The target is a TfoX N-terminal domain-containing protein from Planctomycetaceae.

Target sequence: MPYSQSLAGRTRDLLAGRRDIEEKRMFGGIVFLLNGNMLVGIWKDSIIARLGAEEAEAALQEPDVGPFDITGKPMKNWVLVGPDGVDTDEQLRSWIDRAERFVWTLPAK

Starting nanobody, numbered sequentially along the chain: QVQLQESGGGLVQAGGSLRLSCAASGSIDSSATMGWYRQAPGKQREFVAISTPSGTTVAGSVKGRFTISRDNAKNTVYLQMNSLEPEDTAVYYCNVWQNRQDYWGQGTQVTVSA

In silico complex, binder last:
């Protein structure tokens, strides 16, 4: 599988019933958008989270968190969170909430 | 609805310690982000520390000196500040982020004298 179906399902369940959330397939994974802006995604066994520059820099100091660099250089507003960092639904919900804090401030598309 | 009350600020000499507390009224989700920010006069509010289900993180400028801790049973977050320096002088704000809402306390003044 190019991405974890289990992690995608867990993420979808935590976002269920939210009318401003849209799910799309992108780049061999799944991405969830908030008001048309990319919020979080499933990449292989990990979550990518759009935290904004300041929160992403801080998050890189946490365990199981690394840069998201599919283009060969880190994307400034994003982090990659490995499976141990989203093992529980509380952890996963926390990453979604942290991404919402940034993405909610962006203009709707 | 969450209301936050900071305490523990004050005047301290450089090299000293303070412990800030932030008590929350209302329901705090165990998945919520709780943290501390600070604002010196004429500057933008800056990140100091957060506590999440994944653990804790502090700003680089206070690493090794400040420690955040959280007591979910008491709905309280703490900031232990050691080896204080005059540049740590600021109003310190407690913050909770949950359910698409930022909750902020009124702030507590910390003043570090040379």
């Amino acid at each position: 599988m190019p991405y974890s179906q289990s992690l995608a399902g867990r993420t979808r369940d935590l976002l269920a019933g939210r009318r401003d959330i849209e799910e799309k397939r992108m780049f061999g994974g799944i991405v969830f958008l908030l008001n048309g802006n990319m919020l979080v995604g499933i990449w292989k066994d990990s979550i990518i989270a759009r935290l904004g520059a300041e929160e992403a820099e801080a998050a890189l100091q946490e365990p199981d968190v690394g840069p998201f660099d599919i283009t060969g250089k880190p994307m400034k507003n994003w982090v990659l969170v490995g499976p141990d960092g989203v093992d529980t639904d509380e952890q996963l919900r926390s990453w979604i909430d942290r991404a919402e804090r940034f993405v909610w401030t962006l203009p709707a598309k | 609805q969450v209301q936050l009350q900071e305490s523990g600020g004050g005047l301290v000499q450089a090299g000293g310690s303070l412990r800030l507390s932030c008590a929350a009224s209302g329901s705090i989700d165990s998945s919520a982000t709780m943290g501390w920010y600070r604002q010196a006069p004429g500057k933008q509010r800056e990140f100091v520390a957060i506590s999440t289900p994944s653990g804790t993180t502090v700003a680089g400028s206070v690493k090794g000196r400040f420690t955040i801790s959280r007591d979910n049973a008491k709905n309280t977050v703490y900031l232990q500040m050691n080896s204080l320096e005059p540049e740590d002088t600021a109003v310190y704000y407690c913050n909770v982020w949950q359910n698409r809402q930022d909750y902020w306390g009124q702030g507590t003044q910390v003043t570090v004298s040379a």

All structures and binding effects described here come from computation, and none has been measured in the laboratory.

The first candidate, p.Pro53Tyr in the binder's CDR2, is predicted to weaken binding severely. The proline rests against Glu90, Gln91 and Ser94 on a target helix, whereas the tyrosine variant cannot be placed reliably on the target. Trading a compact ring that restrains the backbone for a large aromatic may disturb how the loop sits.

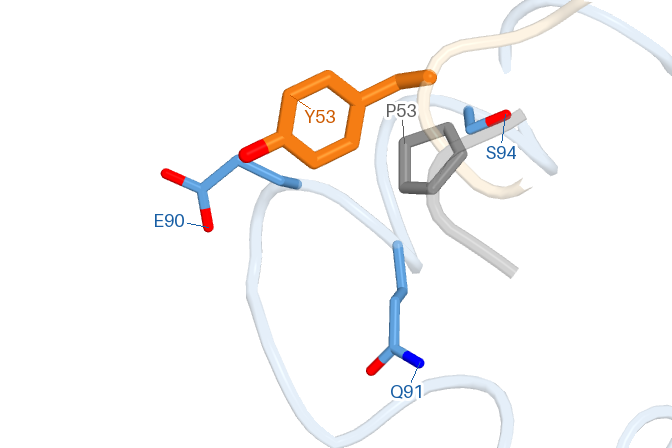
The p.Pro53Tyr change beside target Glu90, Gln91 and Ser94, with the old side chain gray, the new one orange and target residues blue. Dashes in these pictures mark polar contacts in a single prediction; the description keeps to bonds found in a majority of the models.

In CDR3, p.Trp97Lys is expected to hurt badly. The binder's tryptophan lies across target Asp97, Glu100 and Arg101 and hydrogen-bonds to the backbone of Asp97. With lysine, no dependable complex emerges. A positive charge might seem suited to those acidic residues, but a thin, flexible chain probably cannot replace the indole's broad surface.

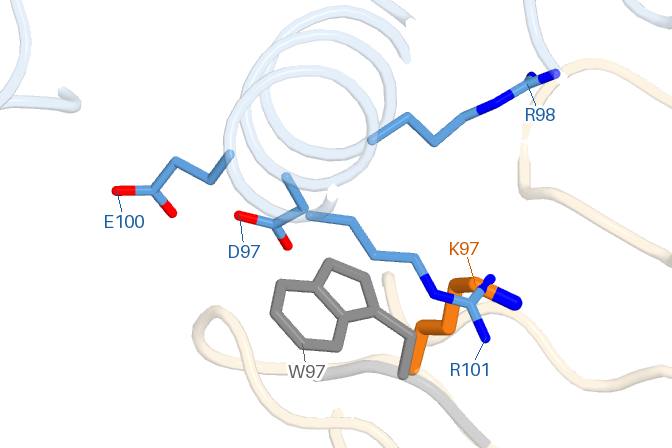
The p.Trp97Lys variant laid onto the earlier pose, near target Asp97, Glu100 and Arg101.

The CDR2 change p.Thr57Trp is predicted to be strongly deleterious. Threonine touches target Ala58 and hydrogen-bonds to Glu62, while the variant's position on the target is uncertain. Tryptophan removes the hydroxyl and adds a great deal of bulk, and either could be the trouble.

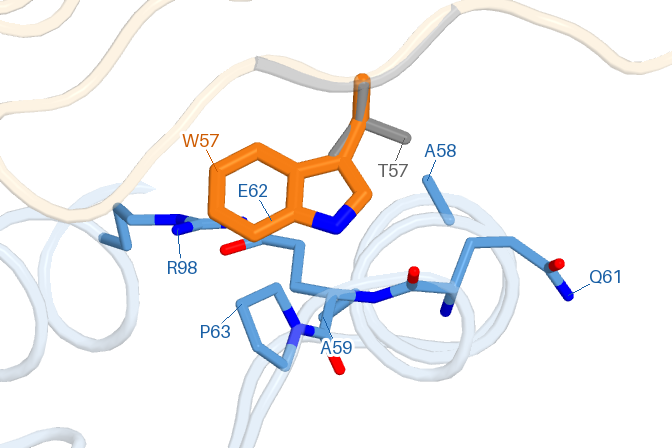
The p.Thr57Trp variant laid onto the earlier pose, near target Ala58, Gln61 and Glu62.

With p.Thr33Leu in CDR1, predicted binding is much weaker. The threonine only grazes target Ser94 and Arg98, yet leucine leaves the binder without a well-defined placement. Such light contacts do not explain so large an effect, though a longer, wholly nonpolar side chain may fit poorly here.

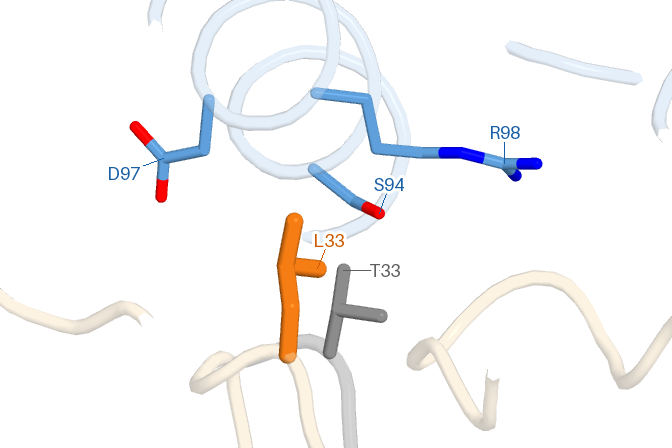
The p.Thr33Leu change near target Ser94, Asp97 and Arg98.

The change p.Asp102Asn in CDR3 is expected to hurt a great deal. The aspartate forms a salt bridge with target Arg101, and the asparagine variant yields no trustworthy complex. Asparagine keeps the shape but drops the charge, which suggests that the starting design depends on this pairing when nothing compensates for its loss.

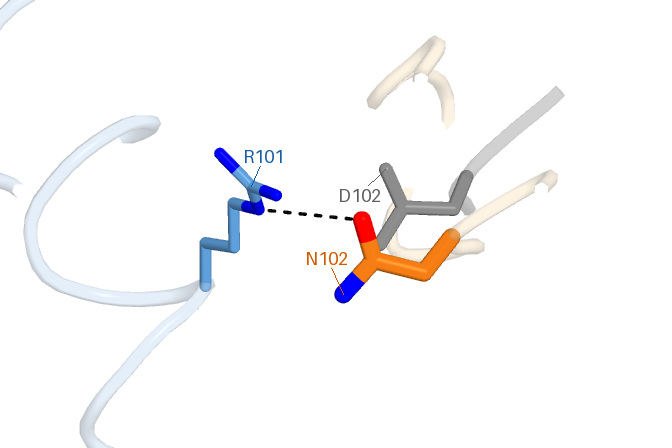
The p.Asp102Asn change beside target Arg101.

Combining p.Thr52Val, p.Pro53Phe and p.Asp102Asn is predicted to weaken binding sharply. Binder Thr52 had leaned on target Arg98, Pro53 on the helix around Gln91, and Asp102 had paired with Arg101. The variant's binding mode is unresolved. Since p.Asp102Asn is already damaging alone, we learn little about the other two changes.

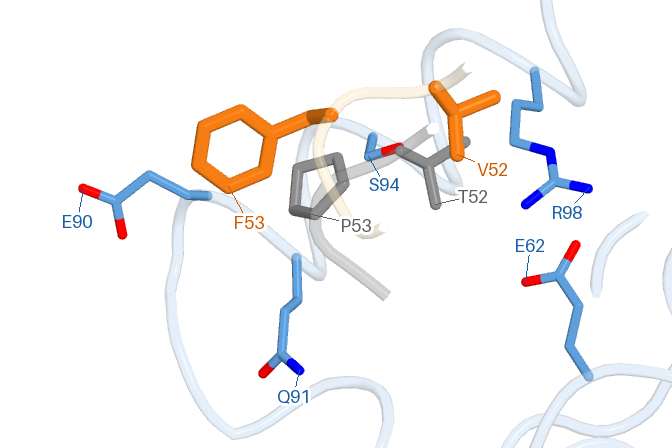
The p.Pro53Phe and p.Thr52Val changes near target Glu90, Gln91, Ser94 and Arg98.

The candidate p.Thr57Ser is predicted to strengthen binding. Serine keeps the hydrogen bond to target Glu62 and the contact with Ala58, and now also nestles against Gln61 and Glu62. Nearby, binder Thr52 gains a hydrogen bond to target Arg98, and the backbone of binder Val58 gains one to Gln61. Removing a methyl group seems to let this stretch settle closer, consistent with the poor showing of tryptophan. This becomes the best design so far, and Ser57 is carried forward.

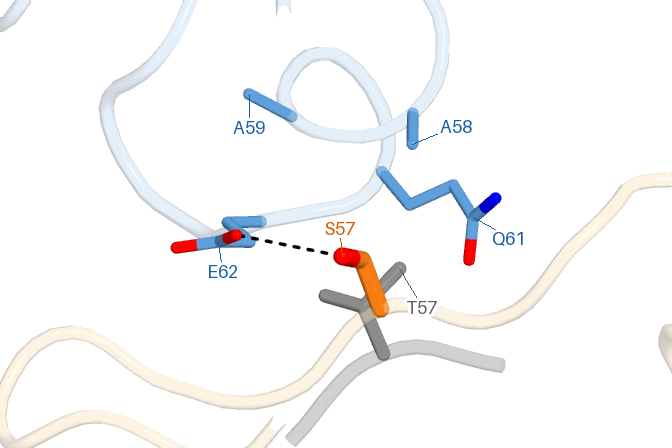
The p.Thr57Ser change beside target Ala58, Gln61 and Glu62.

On this background, p.Pro53Tyr is predicted to be highly deleterious. The tyrosine touches target Glu90 and Gln91 but gives up the proline's contact with Ser94. Hydrogen bonds also disappear from binder Ser30 to Glu90, from Thr52 to Arg98 and from Ser54 to Trp95. In this setting the ring appears to be accommodated at its neighbors' expense.

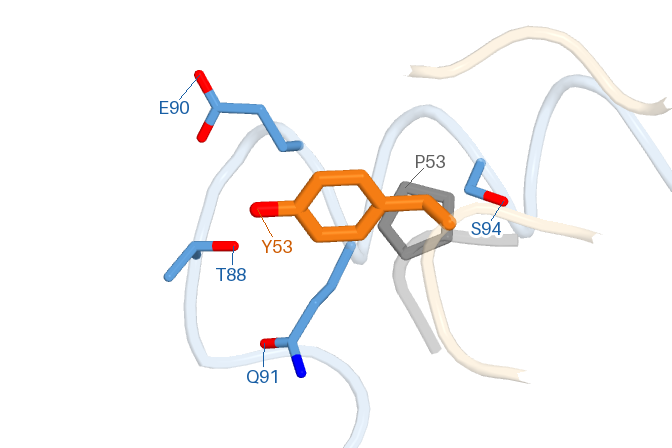
The p.Pro53Tyr change near target Glu90, Gln91 and Ser94.

Together, p.Ser54Asn, p.Arg100Tyr and p.Asp102Leu are expected to hurt severely, and the model offers no reliable arrangement of the complex. Binder Ser54 had hydrogen-bonded to target Trp95. Binder Arg100, although close to the like charge of target Arg18, had formed salt bridges with Asp20 and Glu100 and touched Trp104, while Asp102 had paired with Arg101. Removing both CDR3 charges is a plausible cause, but the changes cannot be judged separately.

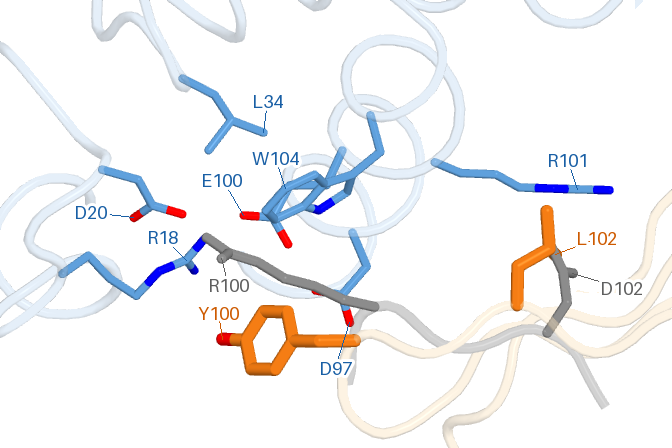
The p.Arg100Tyr and p.Asp102Leu changes near target Arg18, Asp20, Glu100, Arg101 and Trp104.

The combination of p.Ser31Phe, p.Pro53Tyr and p.Asp102Leu is predicted to be beneficial compared with the best design so far. In CDR1, Phe31 extends the serine's contact with target Arg93 to include Glu90. Tyr53 lies against Glu90 and Ser94, and Leu102 trades the Arg101 salt bridge for a nonpolar contact with Trp104.

The rest of the interface shifts too. Binder Thr33 now meets target Arg101, and the backbone of framework Phe47 hydrogen-bonds to target Glu54, although binder Glu46 comes close to that same negative charge. Hydrogen bonds are lost from binder Ser30 to Glu90, Tyr37 to Arg101 and Ser54 to Trp95. Tyr53 alone and Leu102 in other company both fared badly, so the gain probably belongs to a slightly different fit of the whole set. No single change can take the credit, and all three are kept.

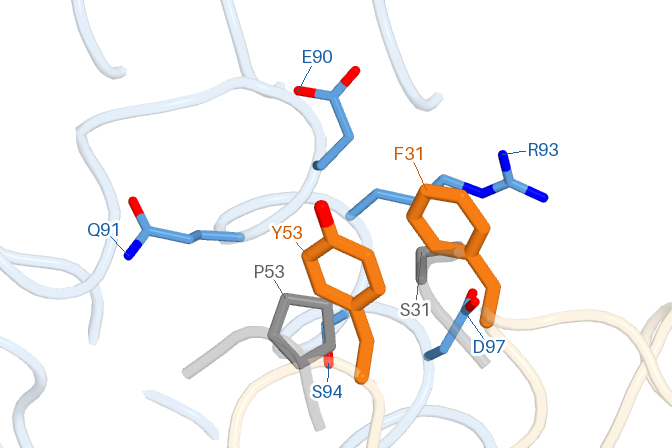
The p.Pro53Tyr and p.Ser31Phe changes near target Glu90, Arg93 and Ser94.

A large loss of binding is predicted for p.Thr52Ile, p.Val58Leu and p.Leu102Ile together. Beforehand, binder Thr52 touches target Arg98, the Val58 backbone bonds to Gln61, and Leu102 rests on Trp104. Afterward, the binder has no convincing position. These modest changes in size and branching may spoil a close fit, but which one matters is unknown.

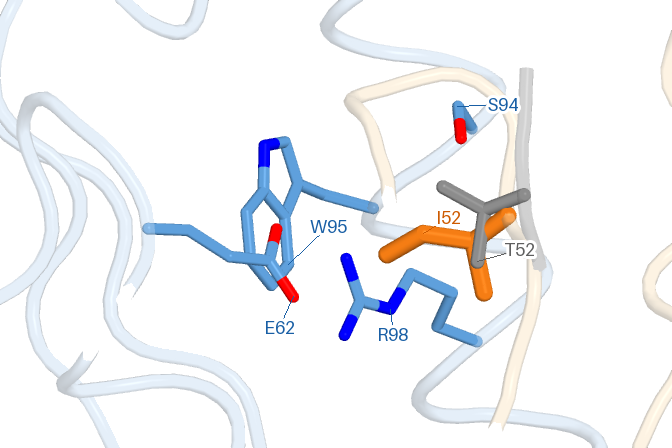
The p.Thr52Ile change, with the variant laid onto the earlier pose, near target Ser94, Trp95 and Arg98.

On its own, p.Thr52Ala is expected to help. Alanine still touches target Arg98, and binder Ile50 now reaches that arginine too. Binder Ser54 gains a backbone hydrogen bond to target Ser94 and contact with Trp95. The smaller side chain probably lets CDR2 approach the helix more closely, which would also fit the poor results of the combinations carrying valine or isoleucine here. Ala52 joins the best design so far.

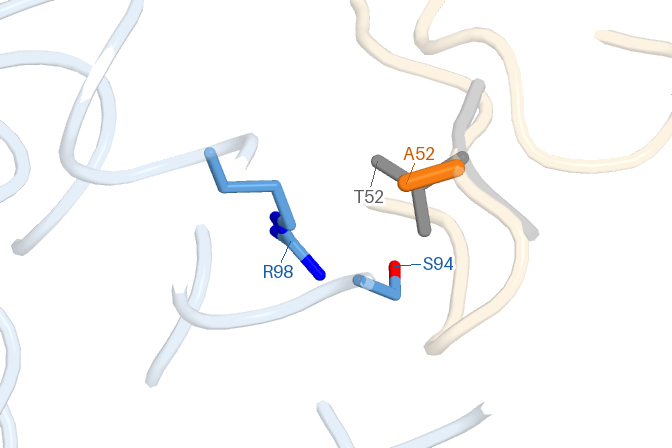
The p.Thr52Ala change beside target Ser94 and Arg98.

The change p.Ile50Val in CDR2 is predicted to be neutral. Valine gives up the isoleucine's firm contact with target Arg98 and merely brushes Glu55, Arg98 and Arg101, while binder Tyr37 recovers its hydrogen bond to Arg101. The loss and gain may cancel, or neither may matter much. Ile50 stays.

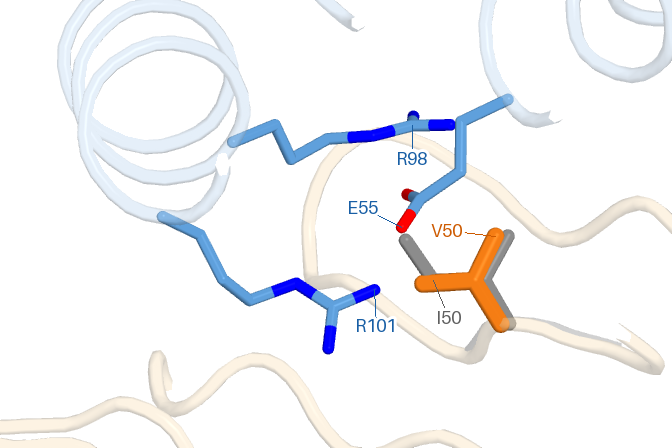
The p.Ile50Val change near target Glu55, Arg98 and Arg101.

Making p.Ala52Thr, p.Ser54Gly and p.Thr56Asn together is predicted to weaken binding. The restored threonine hydrogen-bonds to target Arg98, but binder Ile50 loses its contact there. Binder Ser54 had hydrogen-bonded to Ser94 and Arg98 and leaned on Trp95, whereas glycine only skims Glu62 and Ser94. Position 56 hardly reaches target Glu62 with either side chain. Undoing the favorable alanine and removing the serine's bonds could both contribute.

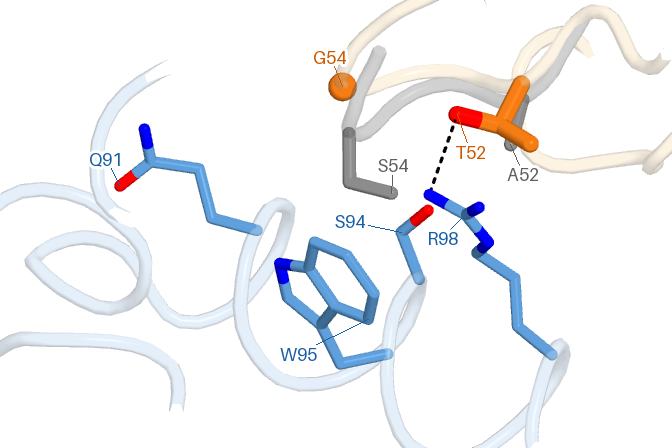
The p.Ser54Gly and p.Ala52Thr changes near target Ser94, Trp95 and Arg98.

The candidate bearing p.Phe31Ala, p.Ile50Gln and p.Ser54Gln is expected to hurt considerably. Ala31 does not sustain the phenylalanine's contacts with target Glu90 and Arg93, and Gln50 has only a faint hold on Glu55 and Arg98. Gln54 keeps the hydrogen bonds to Ser94 and Arg98 and the contact with Trp95, but loses the backbone bond to Ser94. Binder Tyr37 regains its bond to Arg101. The losses may add up, though none is isolated as the cause.

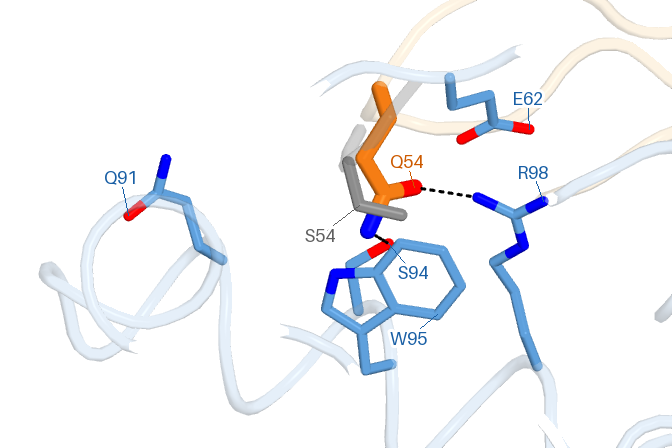
The p.Ser54Gln change near target Ser94, Trp95 and Arg98.

For p.Phe31Tyr, the predicted effect is neutral. Unlike phenylalanine, the tyrosine makes no lasting contact with target Glu90 or Arg93. That this costs so little suggests those contacts are not essential, and cautions against crediting Phe31 for the earlier gain. The phenylalanine is retained.

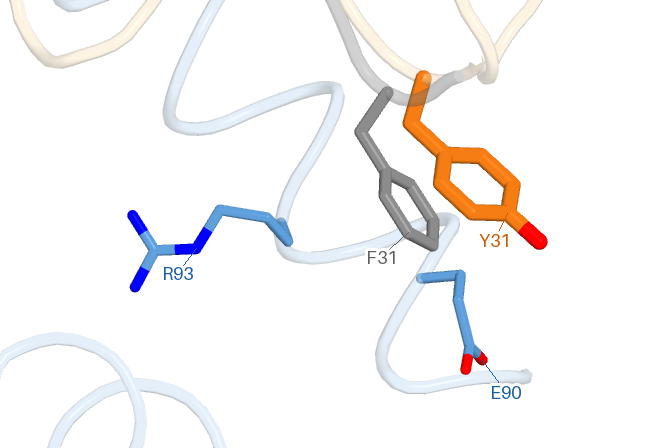
The p.Phe31Tyr change near target Glu90 and Arg93.

The CDR2 change p.Thr56Tyr is expected neither to help nor to hurt. Both side chains sit at the fringe of target Glu62, so the ring probably finds little surface to use. The bond from binder Tyr37 to Arg101 returns without an evident benefit, and Thr56 stays.

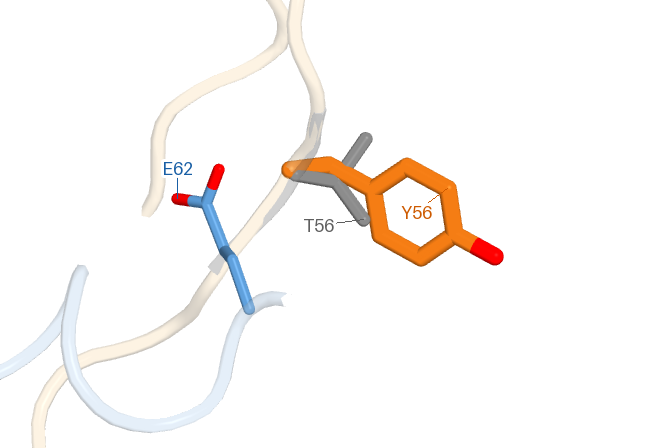
The p.Thr56Tyr change near target Glu62.

The best design overall carries p.Ser31Phe, p.Thr52Ala, p.Pro53Tyr, p.Thr57Ser and p.Asp102Leu. It is predicted to bind far better than the starting nanobody, and its interface is modelled with confidence.

Final sequence: QVQLQESGGGLVQAGGSLRLSCAASGSIDSFATMGWYRQAPGKQREFVAISAYSGTSVAGSVKGRFTISRDNAKNTVYLQMNSLEPEDTAVYYCNVWQNRQLYWGQGTQVTVSA

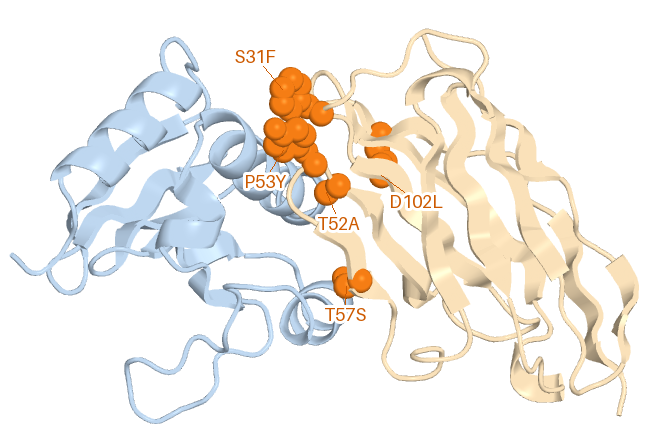
The whole final complex, with the target pale blue, the binder pale orange and the side chains that differ from the start as orange spheres.

The predictions favor a binder that fits closely along the target's helical surface from Glu90 to Trp104 and the neighboring stretch from Glu54 to Glu62. In CDR2, that means small side chains: alanine at 52 against target Arg98, and serine at 57 with its hydroxyl bonded to Glu62. Serine at 54 suits target Ser94, Trp95 and Arg98, although its replacements appear only in combinations. Binder position 50 accepts isoleucine or valine, 56 accepts threonine or tyrosine, and 31 accepts either phenylalanine or tyrosine.

In CDR3, the predictions favor keeping the broad ring of Trp97 over target Asp97, Glu100, Arg101 and Trp104. Binder Arg100 pairs with target Glu100, and binder Asn95 bonds to Arg101. Further support comes from binder Asp29 pairing with Arg93, and from framework Tyr37 and Phe47 against target Glu54, Glu55 and Ala58, though none of these supporting contacts is tested alone. Tyrosine at 53 and leucine at 102, the latter against Trp104, are favored only as a set with Phe31.

The changes to avoid, on these predictions, are bulk at binder position 57 and probably 52, leucine at 33, lysine in place of Trp97, tyrosine at 53 by itself, and removal of the Asp102 charge without a compensating contact.